# Substitutions in a minibinder against an Rsd/AlgQ family anti-sigma factor

The target was an anti-sigma factor of the Rsd/AlgQ family from a gammaproteobacterium, and the sequence used may represent one domain of the protein.

Target sequence: MNDDYQYRISNWLGLRQKLLVKIVEIDKITTENLNTTSSQEKINSFCQYLIDYISSGHFEIYHRLMETLENQSPLALDKINRILNSIQDSTDIAVEFNDQYDMHNSKEIDALFRQRLSDLTESLAERFEMEDLLFDHCTNHYGQSLTA

Starting minibinder, 94 residues: MVEKLEELLELLKELKEYFPTDPEKVIELLEKIEERIEEIKESGEFSPYKVRKVSQFYRYFRGYFLRGTGPKSLKENIIEEMISIVEILIEENR

Predicted starting complex, target first:
């Protein structure tokens, strides 16, 4: 159980790193080059990594962390629920960005792209902090380590 | 009124049946599922956390399906999770 889960964590953190690289690349898009083919390709690639990261977190990672937290005190469970609610809020922002800008959804890139990207990247930074808090809580409780 | 949830549940079960073998049917189902989810969200009648989770999972599935990416087992698991949540919502609002 632990070896397979460690592999999933490593892959997931690898997705986080790739997403961070994609953020740097997409941040170079300006209002002047927004509708170029090159910019559209960068946006599509970013959206792919974005969805891969957030869905993998839920379906491969958080479920197993929550299983290790059985028998937690009501206070600890309340803190964990607040973390998960914050993660849910960031997920809403991410899926809305993807719906708006992924070319497979047949929507045009609008003038609000830069603002929505800024909102998303701020939300992702908070998400990464919440995910790290979740892991710290789980690893301190059961002695697990995020070091591969 | 759980009627909208029951309609959504039936569409999700059809999605489970036709994915991945009939992509044209899957596209038709996705359009109906999206419409039903938006109606349920706008109604405000049901647990906001769970309704948002179903909406998020739908968007994960839709993204993977339209791109043609992601493992089949992950996409199947997304469908199962949506079904499970909707079943819970129905039970909560009986």
């Amino acid at each position: 159980m632990n070896d397979d889960y460690q592999y999933r964590i490593s892959n997931w953190l690898g997705l986080r790193q790739k997403l961070l690289v994609k953020i740097v690349e997409i941040d170079k898009i300006t209002t002047e080059n927004l509708n170029t083919t090159s910019s559209q390709e960068k946006i599509n690639s970013f959206c792919q990594y974005l969805i891969d990261y957030i869905s993998s977190g839920h379906f491969e990672i958080y479920h197993r962390l929550m299983e290790t937290l059985e028998n937690q005190s009501p206070l600890a469970l309340d803190k964990i629920n607040r973390i998960l609610n914050s993660i849910q809020d960031s997920t809403d922002i991410a899926v809305e960005f993807n719906d708006q800008y992924d070319m497979h959804n047949s929507k045009e890139i609008d003038a609000l792209f830069r603002q929505r990207l800024s909102d998303l990247t701020e939300s992702l930074a908070e998400r990464f902090e919440m995910e790290d808090l979740l892991f710290d809580h789980c690893t301190n409780h059961y002695g697990q380590s995020l070091t591969a | 009124m759980v009627e909208k949830l029951e309609e959504l549940l039936e569409l999700l079960k059809e999605l489970k049946e036709y994915f991945p073998t009939d992509p044209e049917k899957v596209i038709e189902l996705l359009e109906k599922i999206e419409e039903r989810i938006e109606e349920i969200k706008e109604s405000g009648e049901f647990s906001p956390y769970k309704v948002r989770k179903v909406s998020q999972f739908y968007r994960y599935f839709r993204g993977y399906f339209l791109r043609g990416t992601g493992p089949k087992s992950l996409k199947e698991n997304i469908i199962e999770e949506m079904i499970s949540i909707v079943e819970i919502l129905i039970e909560e609002n009986r």

The site was largely helical. One stretch of the target presented I51, D52, S55, H58 and F59, while another presented Q88, V95 and the acidic D89, D92 and D99, followed by a loop bearing D102 and H104. The binder met this surface with its third and fourth helices.

All structures and effects on binding described here were computed, and are plausible estimates rather than measurements. Each variant was made from, and compared with, the best design up to that point, termed the reference.

## I78Y

The substitution I78Y, in the binder's fourth helix, was predicted to be deleterious. The isoleucine had rested against target F59. With tyrosine, the model could not place the binder reliably, so the new contacts were unknown, although the ring may have been too bulky. The starting design remained the reference.

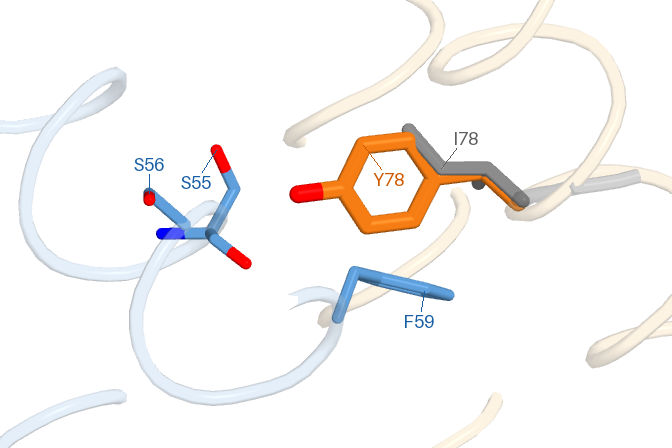
I78Y overlaid on the earlier pose near target S55, S56 and F59, with the old side chain gray, the new one orange and target residues blue. Each close-up shows one of several predicted models, with close polar atoms joined by dashes; the discussion ignores those that don't recur across predictions.

## Y60M

With Y60M, in the third helix, the modelled interface improved greatly. The tyrosine had spanned target I54, S55, F59, T91 and V95, whereas methionine lay against I54, S55 and H58. Binder R59 also stopped packing against target D99, and binder Y64 lost its hydrogen bond to target S55.

The gain therefore came with a smaller footprint. A flexible, nonpolar side chain plausibly fitted this surface better than a rigid ring with a hydroxyl to accommodate. This variant became the reference.

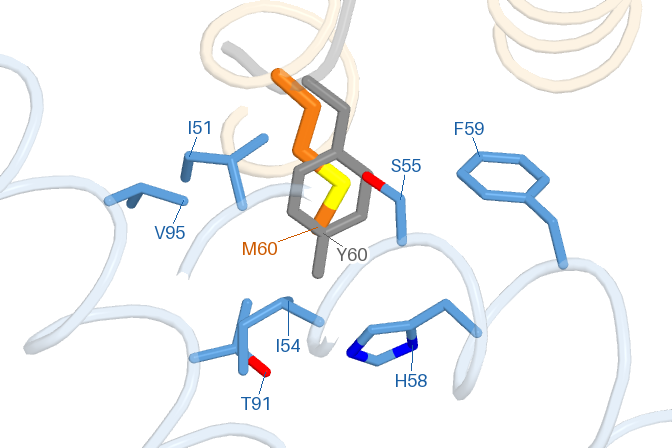
Y60M among target I51, I54, S55, H58, F59, T91 and V95.

## I78Q

I78Q made the design more likely to bind, by the model. Glutamine lay against target F59 as isoleucine had, and binder Y64 gained a contact with target D52. These contacts did not readily explain the benefit, but a slender, polar side chain may suit this position better than branched isoleucine or bulky tyrosine. The substitution was carried forward with Y60M.

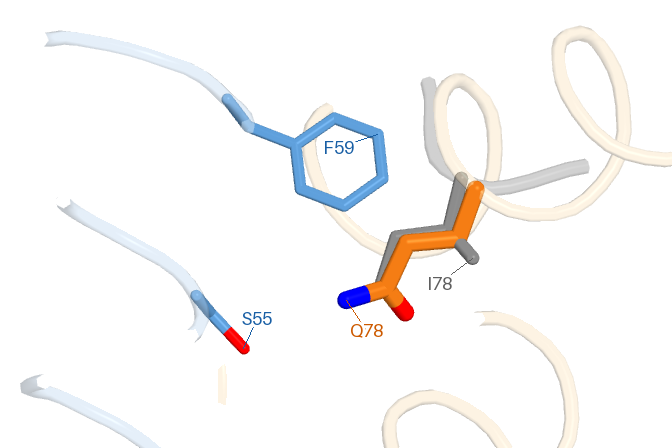
I78Q beside target S55 and F59.

## E81Q

Replacing E81 with glutamine in the fourth helix was predicted to be deleterious. Both side chains touched target F59, so the contacts offered no explanation. As the two are similar in shape, the loss of negative charge may have mattered. The glutamate was kept.

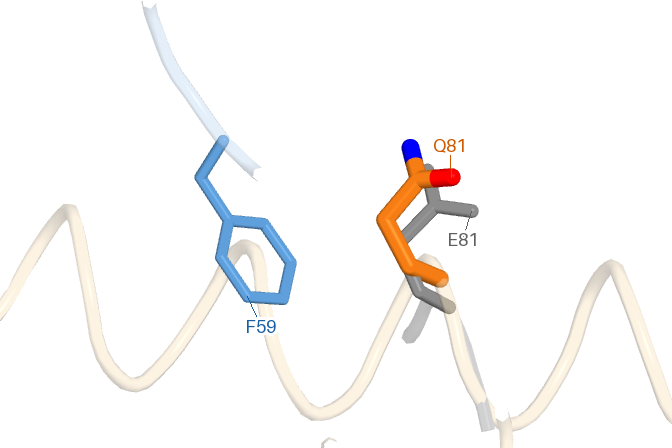
E81Q beside target F59.

## L74F

The modelled interface deteriorated sharply with L74F, also in the fourth helix. Leucine had packed against target F59, but the variant yielded no dependable arrangement of the complex. Phenylalanine retains hydrophobic character, which suggested that its size or shape was at fault. The reference was unchanged.

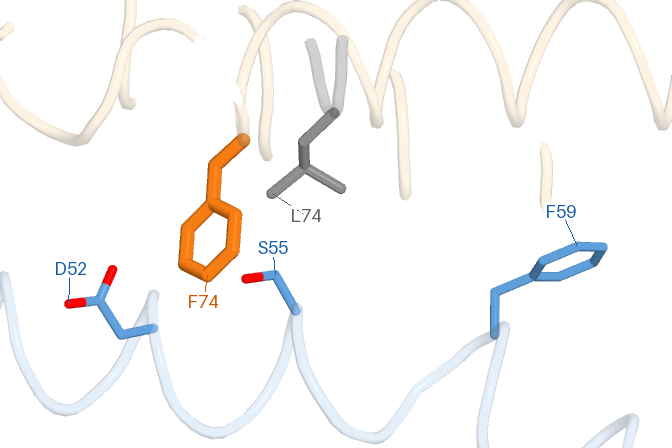
L74F near target D52, S55 and F59.

## R52K

The conservative substitution R52K, in the third helix, left the design less likely to bind, by the model. Arginine had formed salt bridges with target D89 and D92 and a hydrogen bond with Q88. Lysine kept the salt bridges and packed against Q88 and D92, but lost the hydrogen bond. A new bond from binder Q78 to target S55 did not compensate.

The broad guanidinium group of arginine probably served these neighbouring partners better than a single amino group, and R52 was retained.

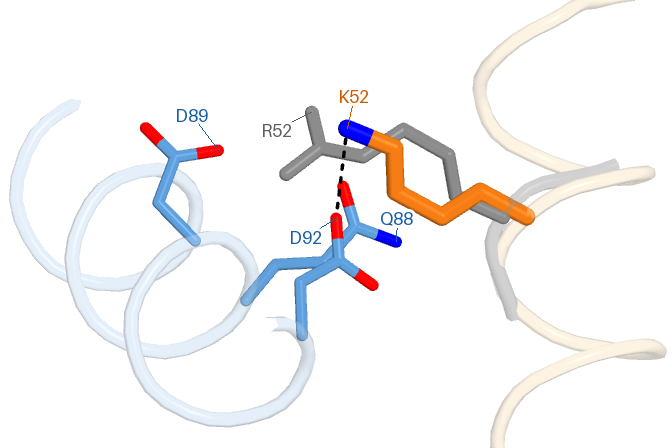
R52K with target Q88, D89 and D92.

## Q56Y

Q56Y, one helical turn further on, was predicted to be strongly deleterious. Glutamine had hydrogen-bonded to target D92 and the backbone of Q88 while resting on T91. The variant could not be positioned with confidence. Tyrosine was presumably too large and rigid to reproduce this close polar fit, and it was not adopted.

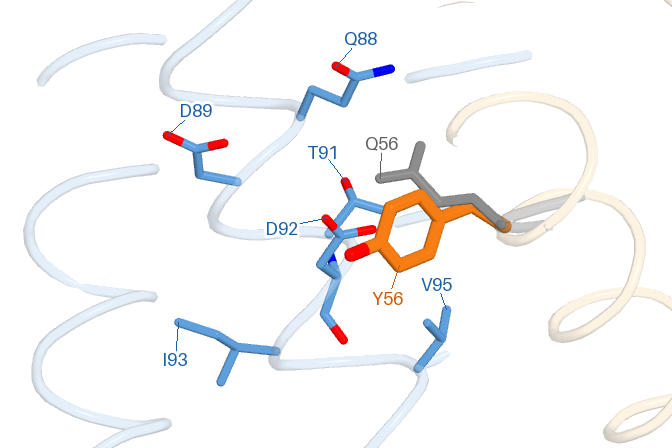
Q56Y overlaid on the earlier pose near target Q88, D89, T91, D92, I93 and V95.

## R67N

With R67N, at the end of the third helix, the modelled interface deteriorated. Arginine had packed against target Q48 and H104, hydrogen-bonded to N98 and formed a salt bridge with D102. Asparagine made only hydrogen bonds, to D102 and H104.

Elsewhere, binder M60 reached target V95 and binder Y64 regained its bond to target S55, but these gains apparently did not offset the lost charge and reach. Arginine stayed in the reference.

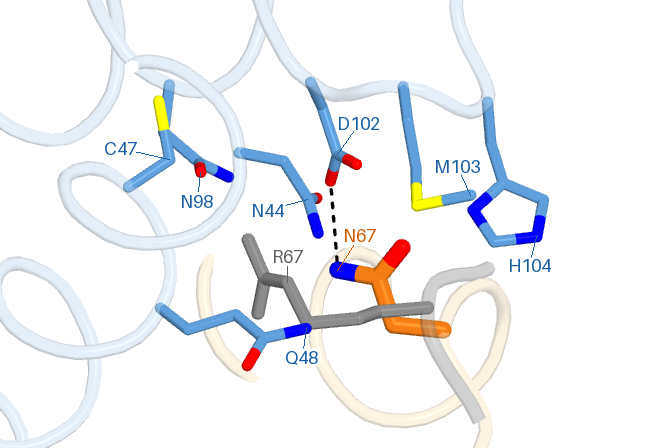
R67N near target N44, C47, Q48, N98, D102, M103 and H104.

## G63S and Y64Q

Together, G63S and Y64Q in the third helix were predicted to be beneficial. Glycine had only grazed target N98 and D102, whereas serine packed against I51 and hydrogen-bonded to N98. Tyrosine had covered target I51, D52 and S55, bonding to D52. Glutamine kept the I51 contact and bonded to both D52 and S55.

Binder M60 now touched target F59, and binder T69, in the adjoining loop, met target Q48 and bonded to D52. In exchange, binder Y49 and R52 lost their hydrogen bonds to target Q88, and binder F57 left target H58. Better polar pairing in this region may have produced the gain, but neither substitution could be credited alone. Both entered the reference.

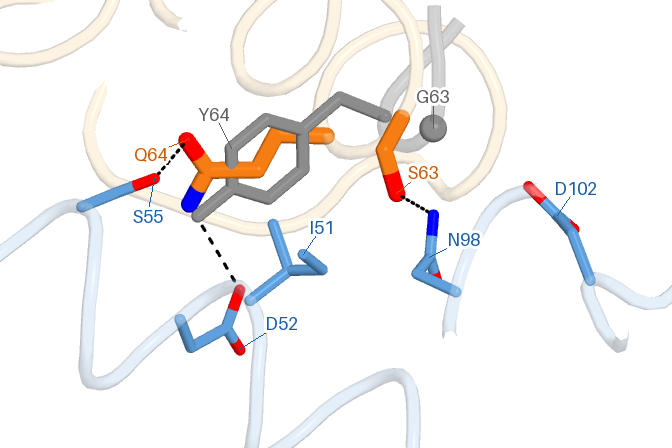
G63S and Y64Q with target I51, D52, S55, N98 and D102.

## Y49F

Y49F, early in the third helix, was predicted to be neutral. Tyrosine had packed against target Q88, while phenylalanine merely brushed N85, and binder K53 took up a contact with Q88. The hydroxyl thus seemed to contribute little at this edge of the site. The reference kept its tyrosine.

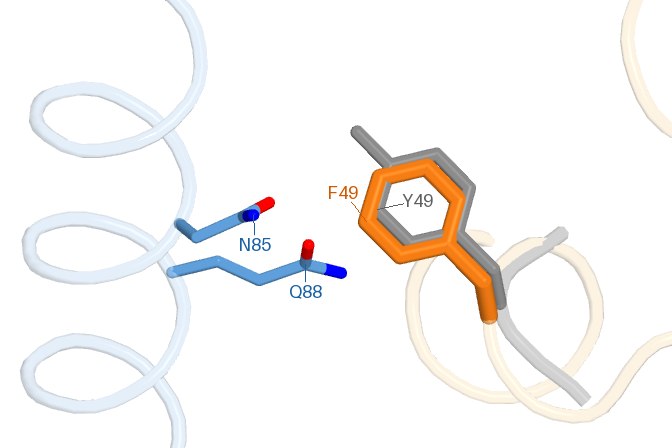
Y49F near target N85 and Q88.

## E81Q on the updated reference

Introduced into this later background, E81Q again made the design less likely to bind, by the model. Position 81 still touched target F59, and binder L74 gained a contact with the same ring. The penalty had no evident structural cause, but its recurrence strengthened the case for glutamate, which was retained.

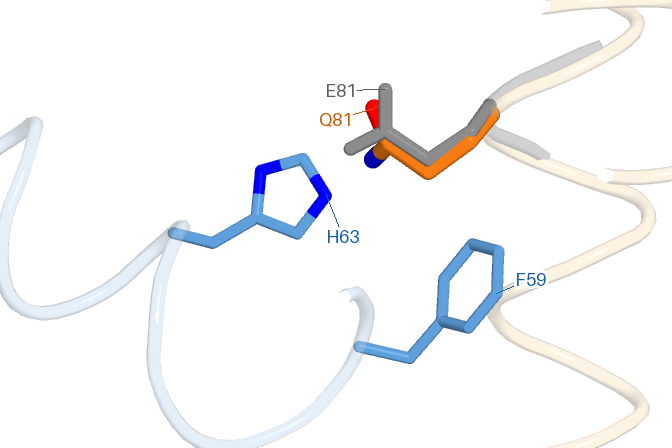
E81Q near target F59 and H63.

## L74F on the updated reference

L74F was once more predicted to be highly deleterious. Leucine now lay against target S55 and E60, whereas phenylalanine lay against S55 and S56. Binder M60 lost target H58 and F59, and binder S63 lost target I51, although binder R52 recovered its hydrogen bond to target Q88.

The larger ring appeared to disturb the packing of the third helix, which could also account for the earlier result. Leucine was kept.

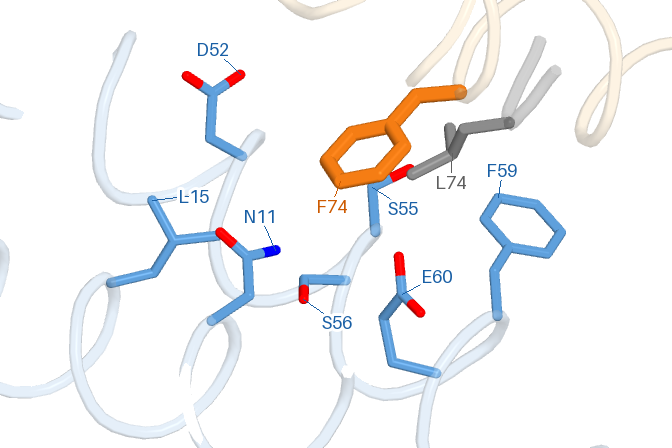
L74F near target N11, L15, D52, S55, S56, F59 and E60.

## Q64H

The modelled interface was essentially unchanged by Q64H. Histidine packed against target I51, D52 and S55 and preserved glutamine's hydrogen bond to S55, but not that to D52. Binder T69 also lost its bond to target D52, and binder L74 left target E60. Conversely, binder Y49 and R52 bonded to target Q88 again, and binder F57 returned to target H58. The changes apparently balanced, and Q64 remained.

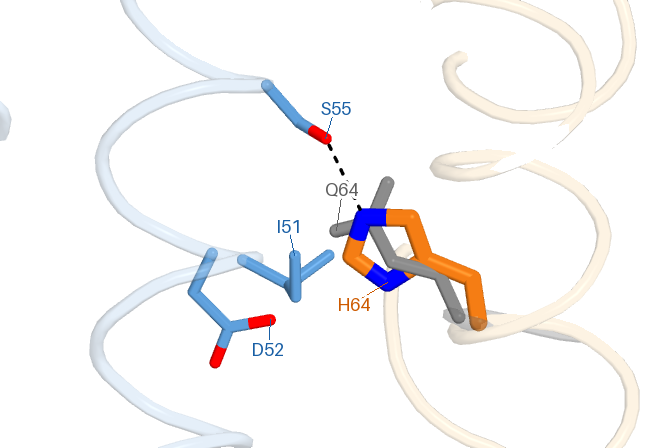
Q64H with target I51, D52 and S55.

## E91K

Reversing a charge in the fourth helix with E91K left the design about as likely to bind, by the model. Neither side chain made lasting contact with the target, and the only addition was packing between binder Q56 and target Q88. Extra positive charge away from the interface seemed to offer nothing and was not carried forward.

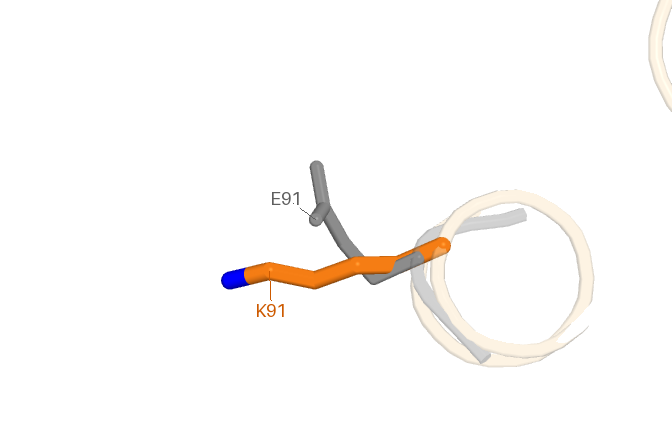
E91K, with no target residue close enough to be drawn.

## F57Y

F57Y, in the third helix, had a neutral predicted effect. Either ring packed against target F59, and the added hydroxyl found no partner on the target, though binder R52 gained a hydrogen bond to the backbone of target Q88. The shared aromatic ring presumably provided what was needed. The reference was unaltered.

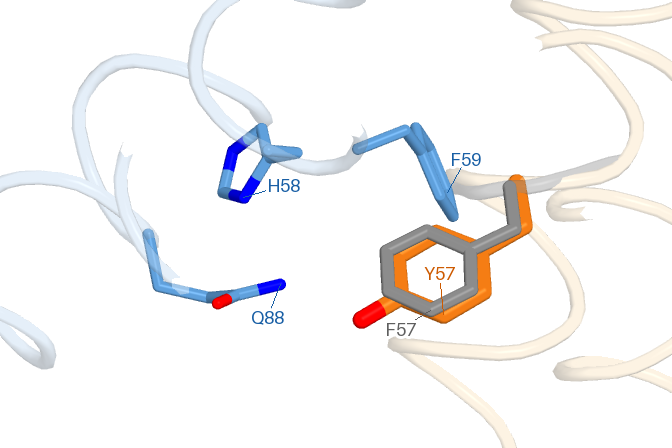
F57Y near target H58, F59 and Q88.

## R67E

R67E made the design far less likely to bind, by the model. In this reference, arginine lay along target C47 and Q48 and paired with D102. With glutamate, no reliable binding geometry emerged. An acid facing D102 would probably be repelled, consistent with a heavier penalty than that of uncharged asparagine. R67 was retained.

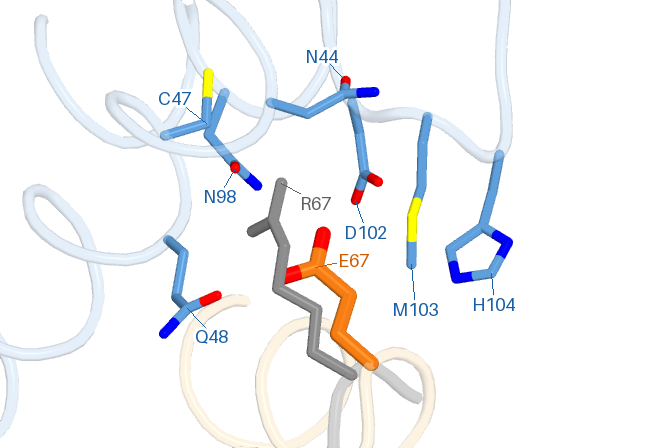
R67E overlaid on the earlier pose near target N44, C47, Q48, N98, D102, M103 and H104.

## I27L and E81Q

The combination of I27L, in the second helix, and E81Q was predicted to be deleterious. Position 27 had no persistent target contact with either side chain. Position 81 stayed against target F59, which binder L74 again joined. Since E81Q alone had been unfavorable in this background, it was the likelier cause, and the effect of I27L remained unresolved. Neither was adopted.

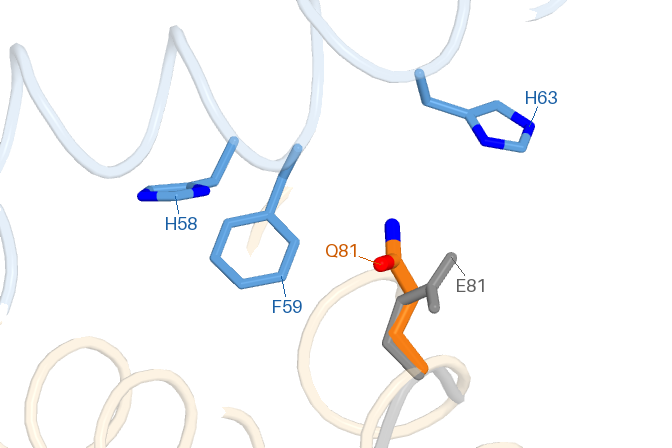
E81Q near target H58, F59 and H63.

## R59Y

The modelled interface deteriorated with R59Y, in the third helix. Arginine had packed against target V95 and formed salt bridges with E96 and D99. Tyrosine preserved only the V95 contact, suggesting that packing could not replace charge pairing on this acidic surface. The arginine was kept.

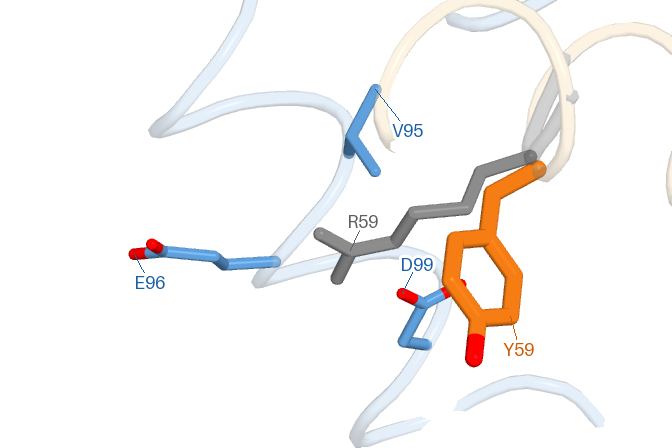
R59Y with target V95, E96 and D99.

## The resulting design

The best design carried Y60M, G63S, Y64Q and I78Q. By the model, it was far more likely to bind than the starting design, and its interface was predicted with confidence.

Final sequence: MVEKLEELLELLKELKEYFPTDPEKVIELLEKIEERIEEIKESGEFSPYKVRKVSQFYRMFRSQFLRGTGPKSLKENQIEEMISIVEILIEENR

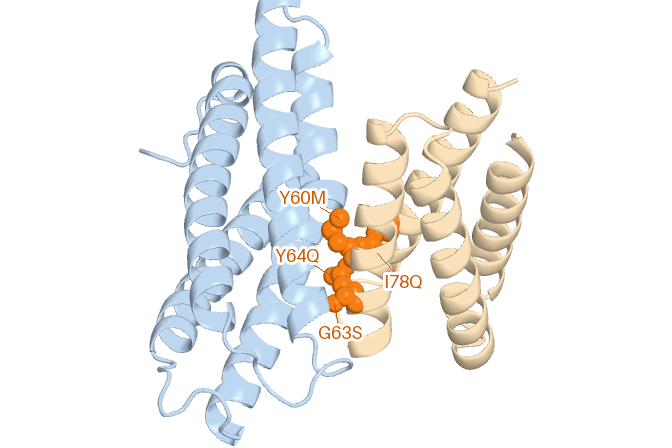
The final complex, with the target pale blue, the binder pale orange and side chains that differ from the start shown as orange spheres.

## Preferences of the target

The predictions favored a third helix that met the target's acidic residues with arginines: binder R52 against D89 and D92, R59 against E96 and D99, and R67 against D102. Binder Q56 added a close polar fit to target Q88 and D92. Every replacement tried at these positions was unfavorable, including lysine at 52.

Around target I54, S55, H58 and F59, flexible methionine at binder position 60 gave the largest predicted gain. Serine at 63 and glutamine at 64 were favored as a pair, bonding to target N98, D52 and S55, and histidine served about equally well at 64. The fourth helix fared best with leucine at 74, glutamine at 78 and glutamate at 81, the last for reasons the contacts did not reveal.

Phenylalanine and tyrosine were interchangeable at binder positions 49 and 57, and charge reversal at 91 made little difference. The predictions chiefly argued against the aromatic side chains tried at binder positions 56, 59, 60, 74 and 78, against neutralizing binder E81, and against placing an acid opposite target D102.